Reading the interface between a nanobody and an SmtB-like repressor

The target, a transcriptional repressor smtB homolog from Actinomycetota: MSVAADPWSALADPTRRTVFARVAAGPCSVTEIARDLPVSRPAVSQHLRVLLDAQLVDVRKQGRERVYRPRPDGLAAMRRELEGYWTQTLTTFKHLAERAYAEEGNPPS

The starting binder, a nanobody (VHH): QVQLQESGGGLVQAGGSLRLSCAASGSTENIFTMGWYRQAPGKQREFVAISLFGIKVYAGSVKGRFTISRDNAKNTVYLQMNSLEPEDTAVYYCNVLDDEGHYWGQGTQVTVSA

In silico complex, binder last:
Amino acid sequence: MSVAADPWSALADPTRRTVFARVAAGPCSVTEIARDLPVSRPAVSQHLRVLLDAQLVDVRKQGRERVYRPRPDGLAAMRRELEGYWTQTLTTFKHLAERAYAEEGNPPS
Amino acid sequence: QVQLQESGGGLVQAGGSLRLSCAASGSTENIFTMGWYRQAPGKQREFVAISLFGIKVYAGSVKGRFTISRDNAKNTVYLQMNSLEPEDTAVYYCNVLDDEGHYWGQGTQVTVSA
């Protein structure tokens, strides 16, 4: 059991990514997800359990149904990590492009 | 606060194609998902397609016929609808998820005649 289950590991499974994207589209039940996706009801439940443990979704009882919804703080944290990573990557790419330009006989400036 | 503007709806014969657009404006820097729902008269609003981190998910009824795409530079999502059937007749709604929740457009009518 992991209190801070890695959301990136939770989204490694392609089917689980589609279940998560469906929940991110709007609050929904297991029944609605299984109707909308080519994924069996038991599989949807298993994927949702993993997403819940990774704190990517919440569940609340609404009447007789369990309704799943995305956790915005979980998505925001993932986005912040990606943004930091892409900033470093873009900086490296910019430096490589500047070096290639200089090697073609253009003075660096 | 996100404002959504849909366009591209209209009347088309069965077998035809339409391309819907939805431009997001306002506080768009925290948008996670952009997607499409539809609602036929007398029916509940149903999921059509969504884009999240490049992941594209479609409802089974439209998979293979509809294609979602997203231009992050323009904060615009598109829905290319091919091989349209009368059952696709509905008001199509753009939907966006950001840090504060879901935002909905006012919808654009798509009518597919036999």
């Amino acid at each position: 059991m992991s209190v801070a289950a890695d959301p990136w590991s939770a989204l490694a499974d392609p089917t689980r990514r589609t279940v998560f994207a469906r929940v991110a589209a709007g609050p929904c039940s297991v029944t609605e997800i299984a109707r909308d996706l080519p994924v069996s009801r038991p599989a949807v439940s298993q994927h949702l359990r993993v997403l819940l443990d990774a704190q990517l979704v919440d569940v609340r009882k609404q009447g007789r149904e369990r309704v799943y919804r995305p956790r915005p703080d979980g998505l925001a944290a993932m986005r912040r990590e990606l943004e930091g990573y892409w900033t470093q990557t873009l900086t490296t790419f910019k430096h490589l492009a500047e070096r290639a330009y200089a090697e073609e006989g253009n003075p660096p400036s | 606060q996100v404002q959504l503007q849909e366009s591209g709806g209209g009347l088309v014969q069965a077998g035809g194609s339409l391309r819907l657009s939805c431009a997001a404006s306002g506080s768009t820097e925290n948008i996670f998902t952009m997607g499409w729902y539809r609602q036929a008269p007398g029916k509940q609003r149903e999921f059509v397609a969504i884009s999240l981190f490049g992941i594209k998910v479609y409802a089974g009824s439209v998979k293979g016929r509809f294609t979602i795409s997203r231009d992050n530079a323009k904060n615009t999502v598109y829905l290319q609808m091919n091989s349209l059937e009368p059952e696709d007749t509905a008001v199509y709604y753009c939907n966006v998820l950001d840090d504060e929740g879901h935002y909905w457009g006012q919808g654009t009518q798509v009518t597919v005649s036999a």

The site is mostly helical. It takes in the target's helix around Arg17 to Ala25, the loop at Gly26 and Pro27, Asp36, the strand residue Pro70, and a helical stretch from Pro72 to Leu82. Residues are numbered sequentially along each chain, without an antibody numbering scheme. All structures and changes in binding here come from computation, and none has been measured. Each mutant is built on and compared with the baseline, the best design so far.

How would Asn30 to Ser change the binder's engagement with the target?

Prediction: It leaves engagement about the same. In CDR1, Asn30 packs against the target's Arg79 and hydrogen-bonds to it through both side chain and backbone. Serine keeps only the backbone bond, which suggests that the asparagine side chain adds little. The starting design remains the baseline.

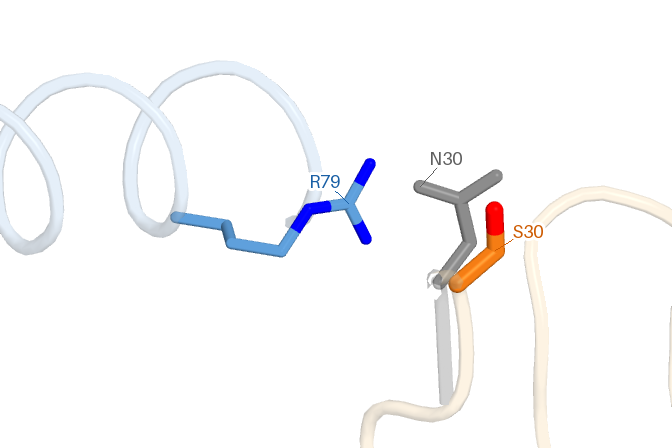
Asn30 to Ser beside the target's Arg79, with the old side chain gray, the new one orange and target residues blue. Here and below, any dashes link polar atoms that lie close in one sampled model; the text counts only contacts that most of the models share.

Is the Tyr58 to Val mutant expected to be a stronger binder?

Prediction: Yes, far stronger. Tyr58 in CDR2 only grazes the target's Asp36 and Leu37, and valine makes no lasting contact. The gains appear in CDR1, where the backbone of Ile31 now bonds to the target's Arg79 and Thr33 rests on its Ala24. Removing the bulky ring may let the binder settle more closely. This mutant becomes the baseline.

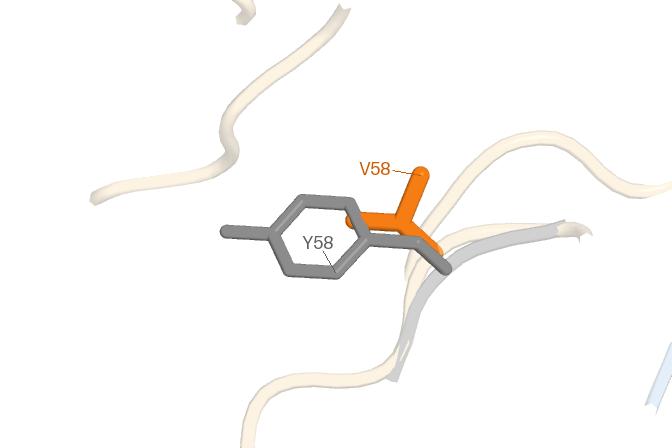
Tyr58 to Val, with no target residue near enough to be drawn.

Does Ile50 to Phe hurt or help the modelled binding?

Prediction: It hurts badly. Ile50 in CDR2 lies against the target's Ala21 and Ala25, and with phenylalanine no reliable complex emerges. Alanines let a partner approach the helix closely, so there is probably too little room for a ring. Ile50 stays.

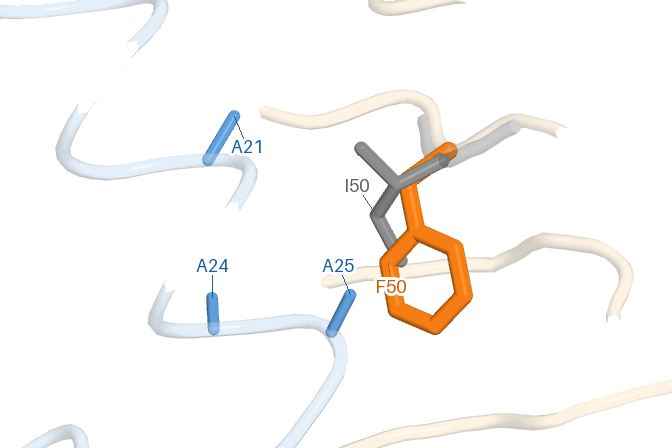
Ile50 to Phe near the target's Ala21, Ala24 and Ala25.

Does Ile55 to Arg undermine what the baseline already does well?

Prediction: Yes, severely. Ile55 in CDR2 packs on the target's Arg17, whose side chain offers a nonpolar stem beneath its charged tip. The mutant has no dependable pose. Arginine plausibly spoils that packing and brings like charges together, and it is not kept.

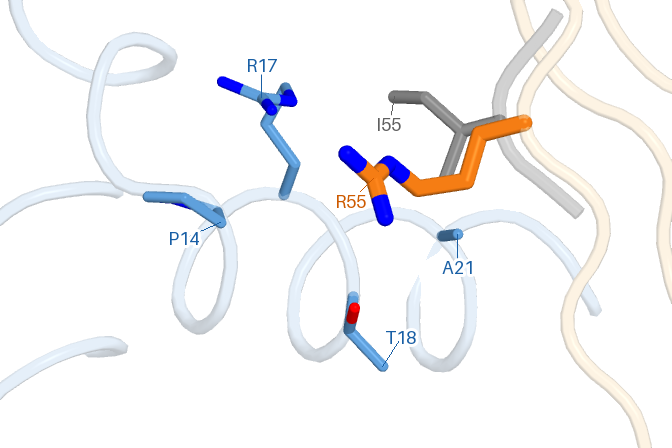
Ile55 to Arg near the target's Pro14, Arg17, Thr18 and Ala21.

How would Phe32 to Leu together with Phe53 to Ile change engagement?

Prediction: They weaken it greatly. In CDR1, Phe32 covers the target's Leu75, Ala76 and Arg79, while leucine trades Ala76 for Pro72. In CDR2, Phe53 packs on the target's Leu75 and Leu82, while isoleucine merely brushes Leu75. The binder's Thr33 also leaves Ala24. Smaller side chains seem to cover this helix poorly, though the blame cannot be divided. Both phenylalanines stay.

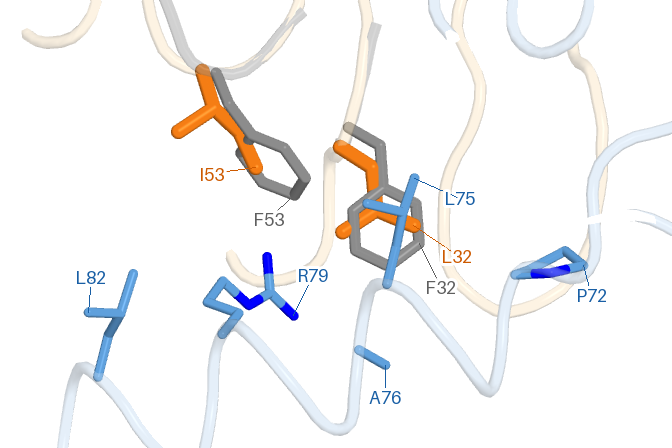
Phe32 to Leu and Phe53 to Ile along the target's Pro72, Leu75, Ala76, Arg79 and Leu82.

Is the mutant with Thr33 to Ala and Ile50 to Lys expected to bind more strongly?

Prediction: No, far more weakly. In the baseline, Thr33 sits on the target's Ala24, and Ile50 on its Ala21 and Ala25. The mutant cannot be placed with confidence. Burying lysine's charge against alanines is a likely cost, but trimming position 33 may also matter. Neither substitution is kept.

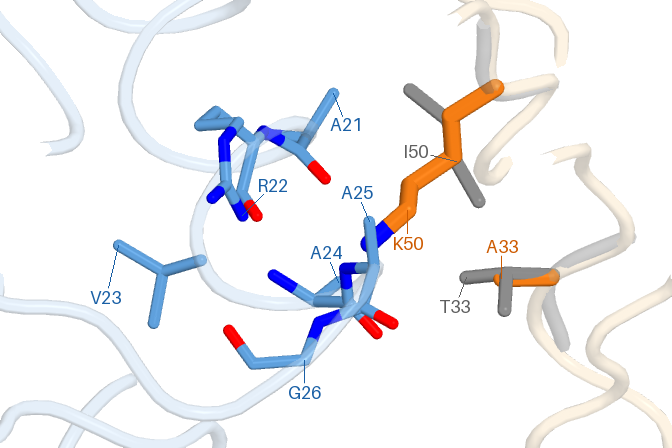
Thr33 to Ala and Ile50 to Lys, laid onto the baseline's pose beside target residues Ala21 to Gly26.

Do Phe53 to Trp and Leu97 to Met together hurt or help?

Prediction: They hurt. Tryptophan keeps the target's Leu75 but exchanges Leu82 for Met78. In CDR3, position 97 moves from the target's Ala24 to its Pro70, and the framework's Tyr37 loses a hydrogen bond to the target's Arg22. Both replacements are hydrophobic, so shape may be the problem, although neither is tested alone. The baseline holds.

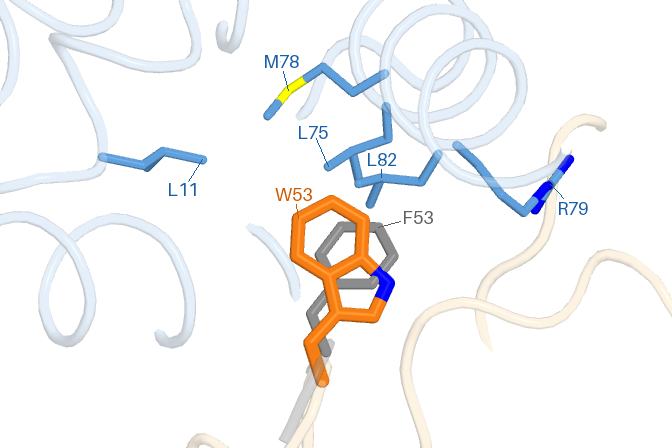
Phe53 to Trp among the target's Leu11, Leu75, Met78, Arg79 and Leu82.

Does pairing Thr33 to Glu with Asp99 to Ser undermine the baseline?

Prediction: Yes, heavily, leaving no trustworthy pose. Thr33 packs on the target's Ala24, whereas Asp99 in CDR3 hardly reaches its Pro72. A long, charged glutamate against alanine is the likelier culprit, but the pair does not prove it. Both are dropped.

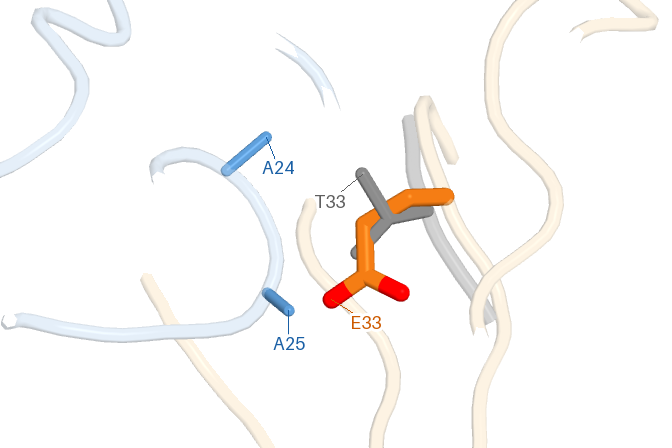
Thr33 to Glu next to the target's Ala24 and Ala25.

How would Glu29 to Asp with Asp99 to Ile change engagement?

Prediction: They leave it essentially unchanged. In CDR1, position 29 goes from skimming the target's Arg79 to a backbone hydrogen bond with it, and Ile99 packs on the target's Pro72. The binder's Phe32 also gains Pro72 and its His102 gains Gly26, but Phe53 loses Leu82. Added contacts need not bring a net benefit, and the baseline is retained.

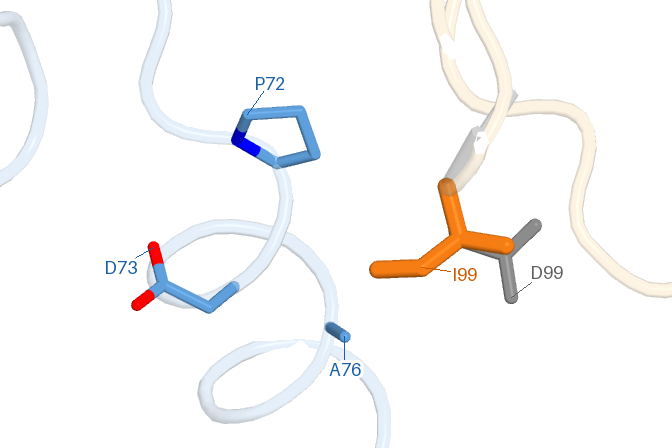
Asp99 to Ile near the target's Pro72, Asp73 and Ala76.

Is the mutant with Ile55 to Thr and Val58 to Tyr expected to be a stronger binder?

Prediction: No, a much weaker one. Position 55 slips from the target's Arg17 to its Thr18, and the restored Tyr58 scarcely meets Asp36. The binder's Asp99 gains a salt bridge to Arg79, but the Ile31 bond and Thr33 packing that arrived with Val58 vanish, as does Tyr37's bond to Arg22. This fits an undoing of the earlier gain, though threonine may contribute. Ile55 and Val58 stay.

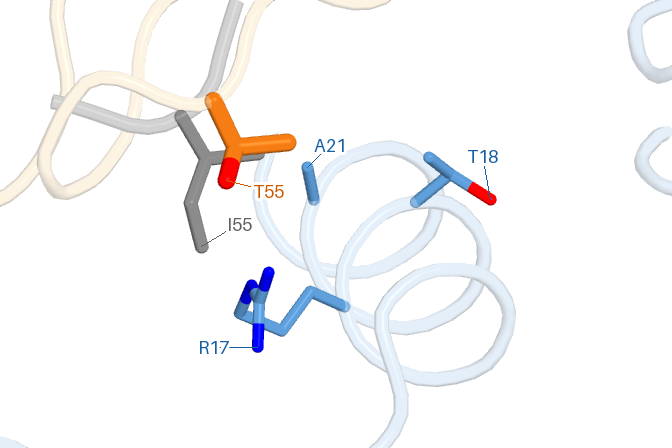
Ile55 to Thr beside the target's Arg17, Thr18 and Ala21.

Do Asn30 to Ser and His102 to Phe together hurt or help?

Prediction: They help. Asn30 has no stable contact in this baseline, while Ser30 makes a backbone bond to the target's Arg79. In CDR3, His102 packs only on the target's Ala25, but phenylalanine spreads over Ala24, Ala25, Gly26, Pro27 and Pro70. The binder's Asn95 also bonds to the Ala25 backbone. A nonpolar ring suits these small residues and prolines and may explain the gain, since Ser30 alone was neutral, albeit in the starting design. Both enter the baseline.

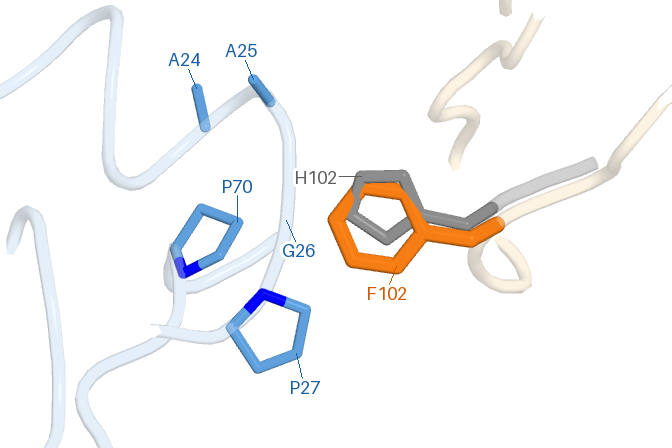
His102 to Phe against the target's Ala24, Ala25, Gly26, Pro27 and Pro70.

Does Leu97 to Glu undermine the baseline's modelled binding?

Prediction: Yes, drastically. Leu97 now rests on the target's Pro70, and with glutamate no convincing pose is found. A carboxylate in these nonpolar surroundings would probably shed water without finding a partner. Leu97 stays.

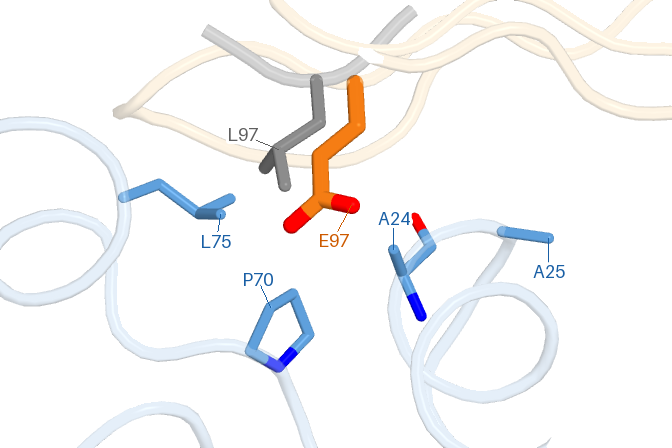
Leu97 to Glu near the target's Ala24, Ala25, Pro70 and Leu75.

How would Leu52 to Trp change engagement with the target?

Prediction: It weakens engagement sharply. Leu52 in CDR2 fits against the target's Phe20 and Ala21. Tryptophan keeps Phe20 and reaches Leu11 but gives up Ala21. The binder's Ser30 loses its bond to Arg79, and Phe53 loses Met78. At the target's Ala24, Thr33 swaps packing for a backbone hydrogen bond and Leu97 moves in. The large ring appears to displace its neighbours, and leucine is retained.

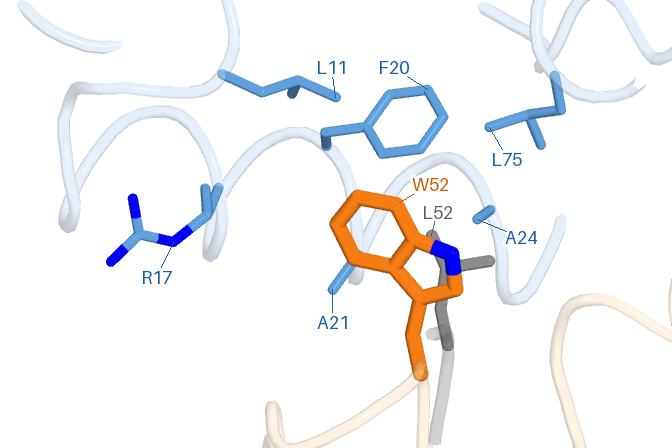
Leu52 to Trp among the target's Leu11, Arg17, Phe20, Ala21, Ala24 and Leu75.

Is the Phe53 to Leu mutant expected to bind more strongly?

Prediction: No, it binds more weakly. Phe53 spans the target's Leu75, Met78, Arg79 and Leu82, while leucine holds none of them consistently. The binder's Leu97 also replaces Thr33 on the target's Ala24. With the isoleucine and tryptophan mutants, this suggests that phenylalanine's size and shape matter beyond simple hydrophobicity. Phe53 stays.

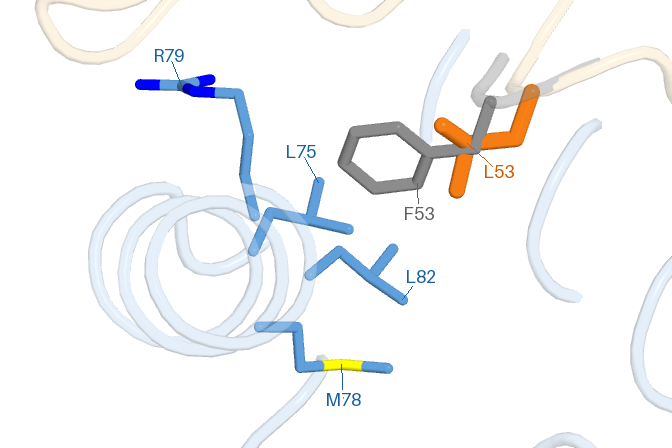
Phe53 to Leu facing the target's Leu75, Met78, Arg79 and Leu82.

Does Phe102 to Ser hurt or help the modelled binding?

Prediction: It hurts greatly, and the pose becomes uncertain. Phe102 covers the target from Ala24 to Pro27, along with Pro70. Small, polar serine presumably cannot replace that broad surface, which supports the ring's importance. The substitution is discarded.

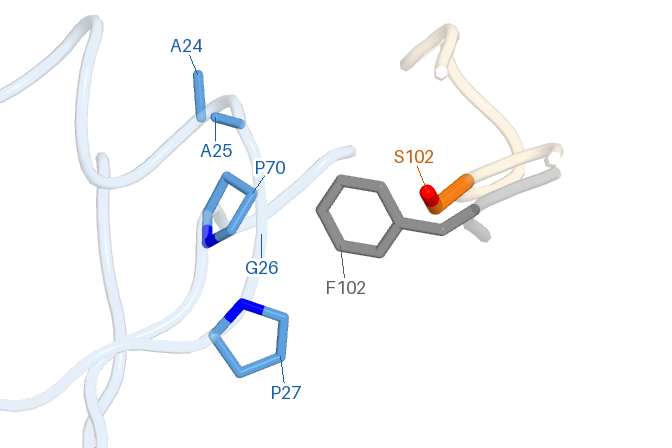
Phe102 to Ser by the target's Ala24, Ala25, Gly26, Pro27 and Pro70.

Does Ser30 to Asp undermine what the baseline does well?

Prediction: No, it keeps pace. Serine's backbone bond to the target's Arg79 gives way to a glancing contact, and aspartate forms no salt bridge despite its opposite charge. Position 30 seems tolerant of small polar residues. Ser30 remains.

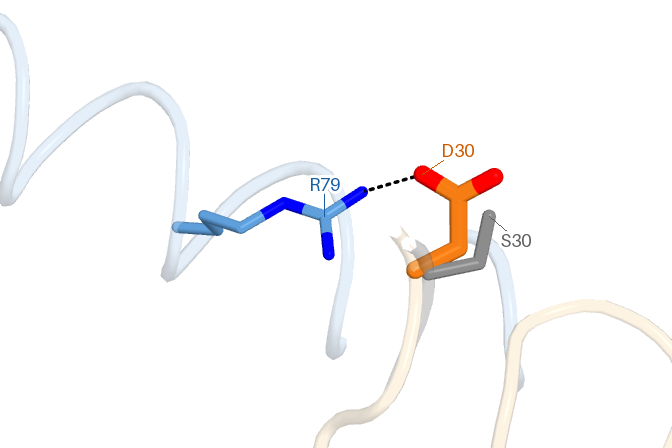
Ser30 to Asp beside the target's Arg79.

How would Thr33 to Ser with Phe102 to Tyr change engagement?

Prediction: They strengthen it. Tyrosine keeps the packing from the target's Ala24 to Pro27, loses Pro70, and adds a hydrogen bond to the Ala24 backbone. Ser33 makes only slight contact with Ala24, on which the binder's Ile50 now packs. Phe53 gains the target's Trp8, while Leu97 leaves Pro70. Tyrosine's hydroxyl may anchor the ring while serine frees space, but their effects are not separated. Both are carried forward.

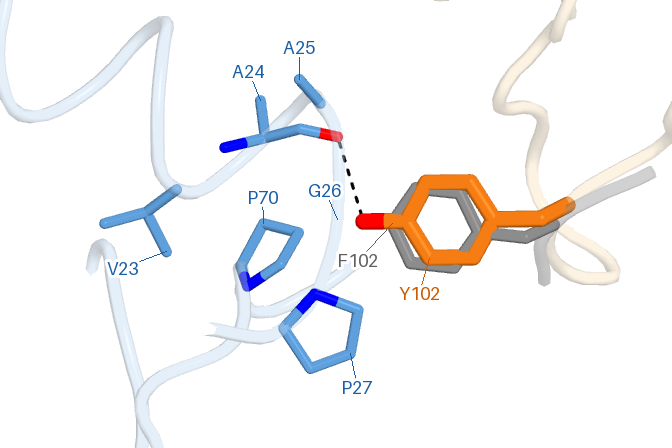
Phe102 to Tyr against target residues Val23 to Pro27 and Pro70.

This mutant is the best design overall, with a confidently modelled interface and far stronger predicted binding than the start. Its net substitutions are Asn30 to Ser, Thr33 to Ser, Tyr58 to Val and His102 to Tyr.

The final sequence: QVQLQESGGGLVQAGGSLRLSCAASGSTESIFSMGWYRQAPGKQREFVAISLFGIKVVAGSVKGRFTISRDNAKNTVYLQMNSLEPEDTAVYYCNVLDDEGYYWGQGTQVTVSA

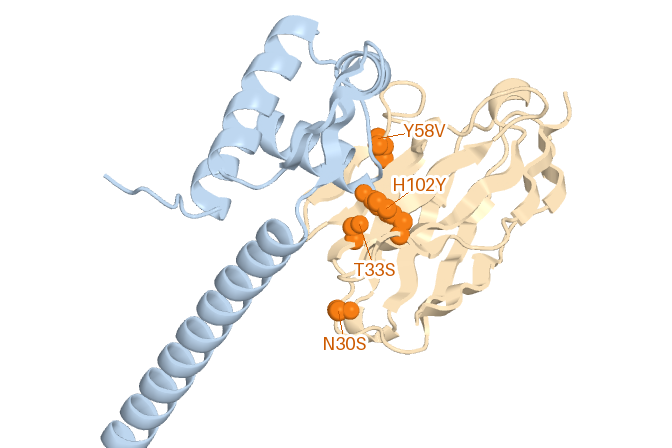
The whole final complex, with the target pale blue, the binder pale orange and side chains that differ from the start as orange spheres.

The predictions favor a close, largely nonpolar fit around the target's Ala21, Ala24 and Ala25. Medium aliphatic side chains suit the binder's positions 50, 52, 55 and 97, with Ile55 resting on the target's Arg17 and Leu97 ending on its Leu75. Phenylalanines at binder positions 32 and 53 cover the helix bearing Leu75 and Arg79, with firmer evidence for 53. Position 102 favors an aromatic ring over the target's Ala24 to Pro27, and the best design pairs tyrosine there with serine at 33. Valine is preferred to tyrosine at 58, even without touching the target.

Hydrogen bonds complete the interface, running from the binder's backbone at 30 and 31 to the target's Arg79, and from Tyr37, Asn95 and Tyr102 to its backbone at Ala24 and Ala25. The framework's Tyr37, Phe47 and Gly60 also meet the target's Arg22 or Asp36, but are never varied. The predictions argue against large rings at binder positions 50 and 52, smaller side chains at 53 and 102, and charge at 55 and 97, and probably at 33 and 50 as well.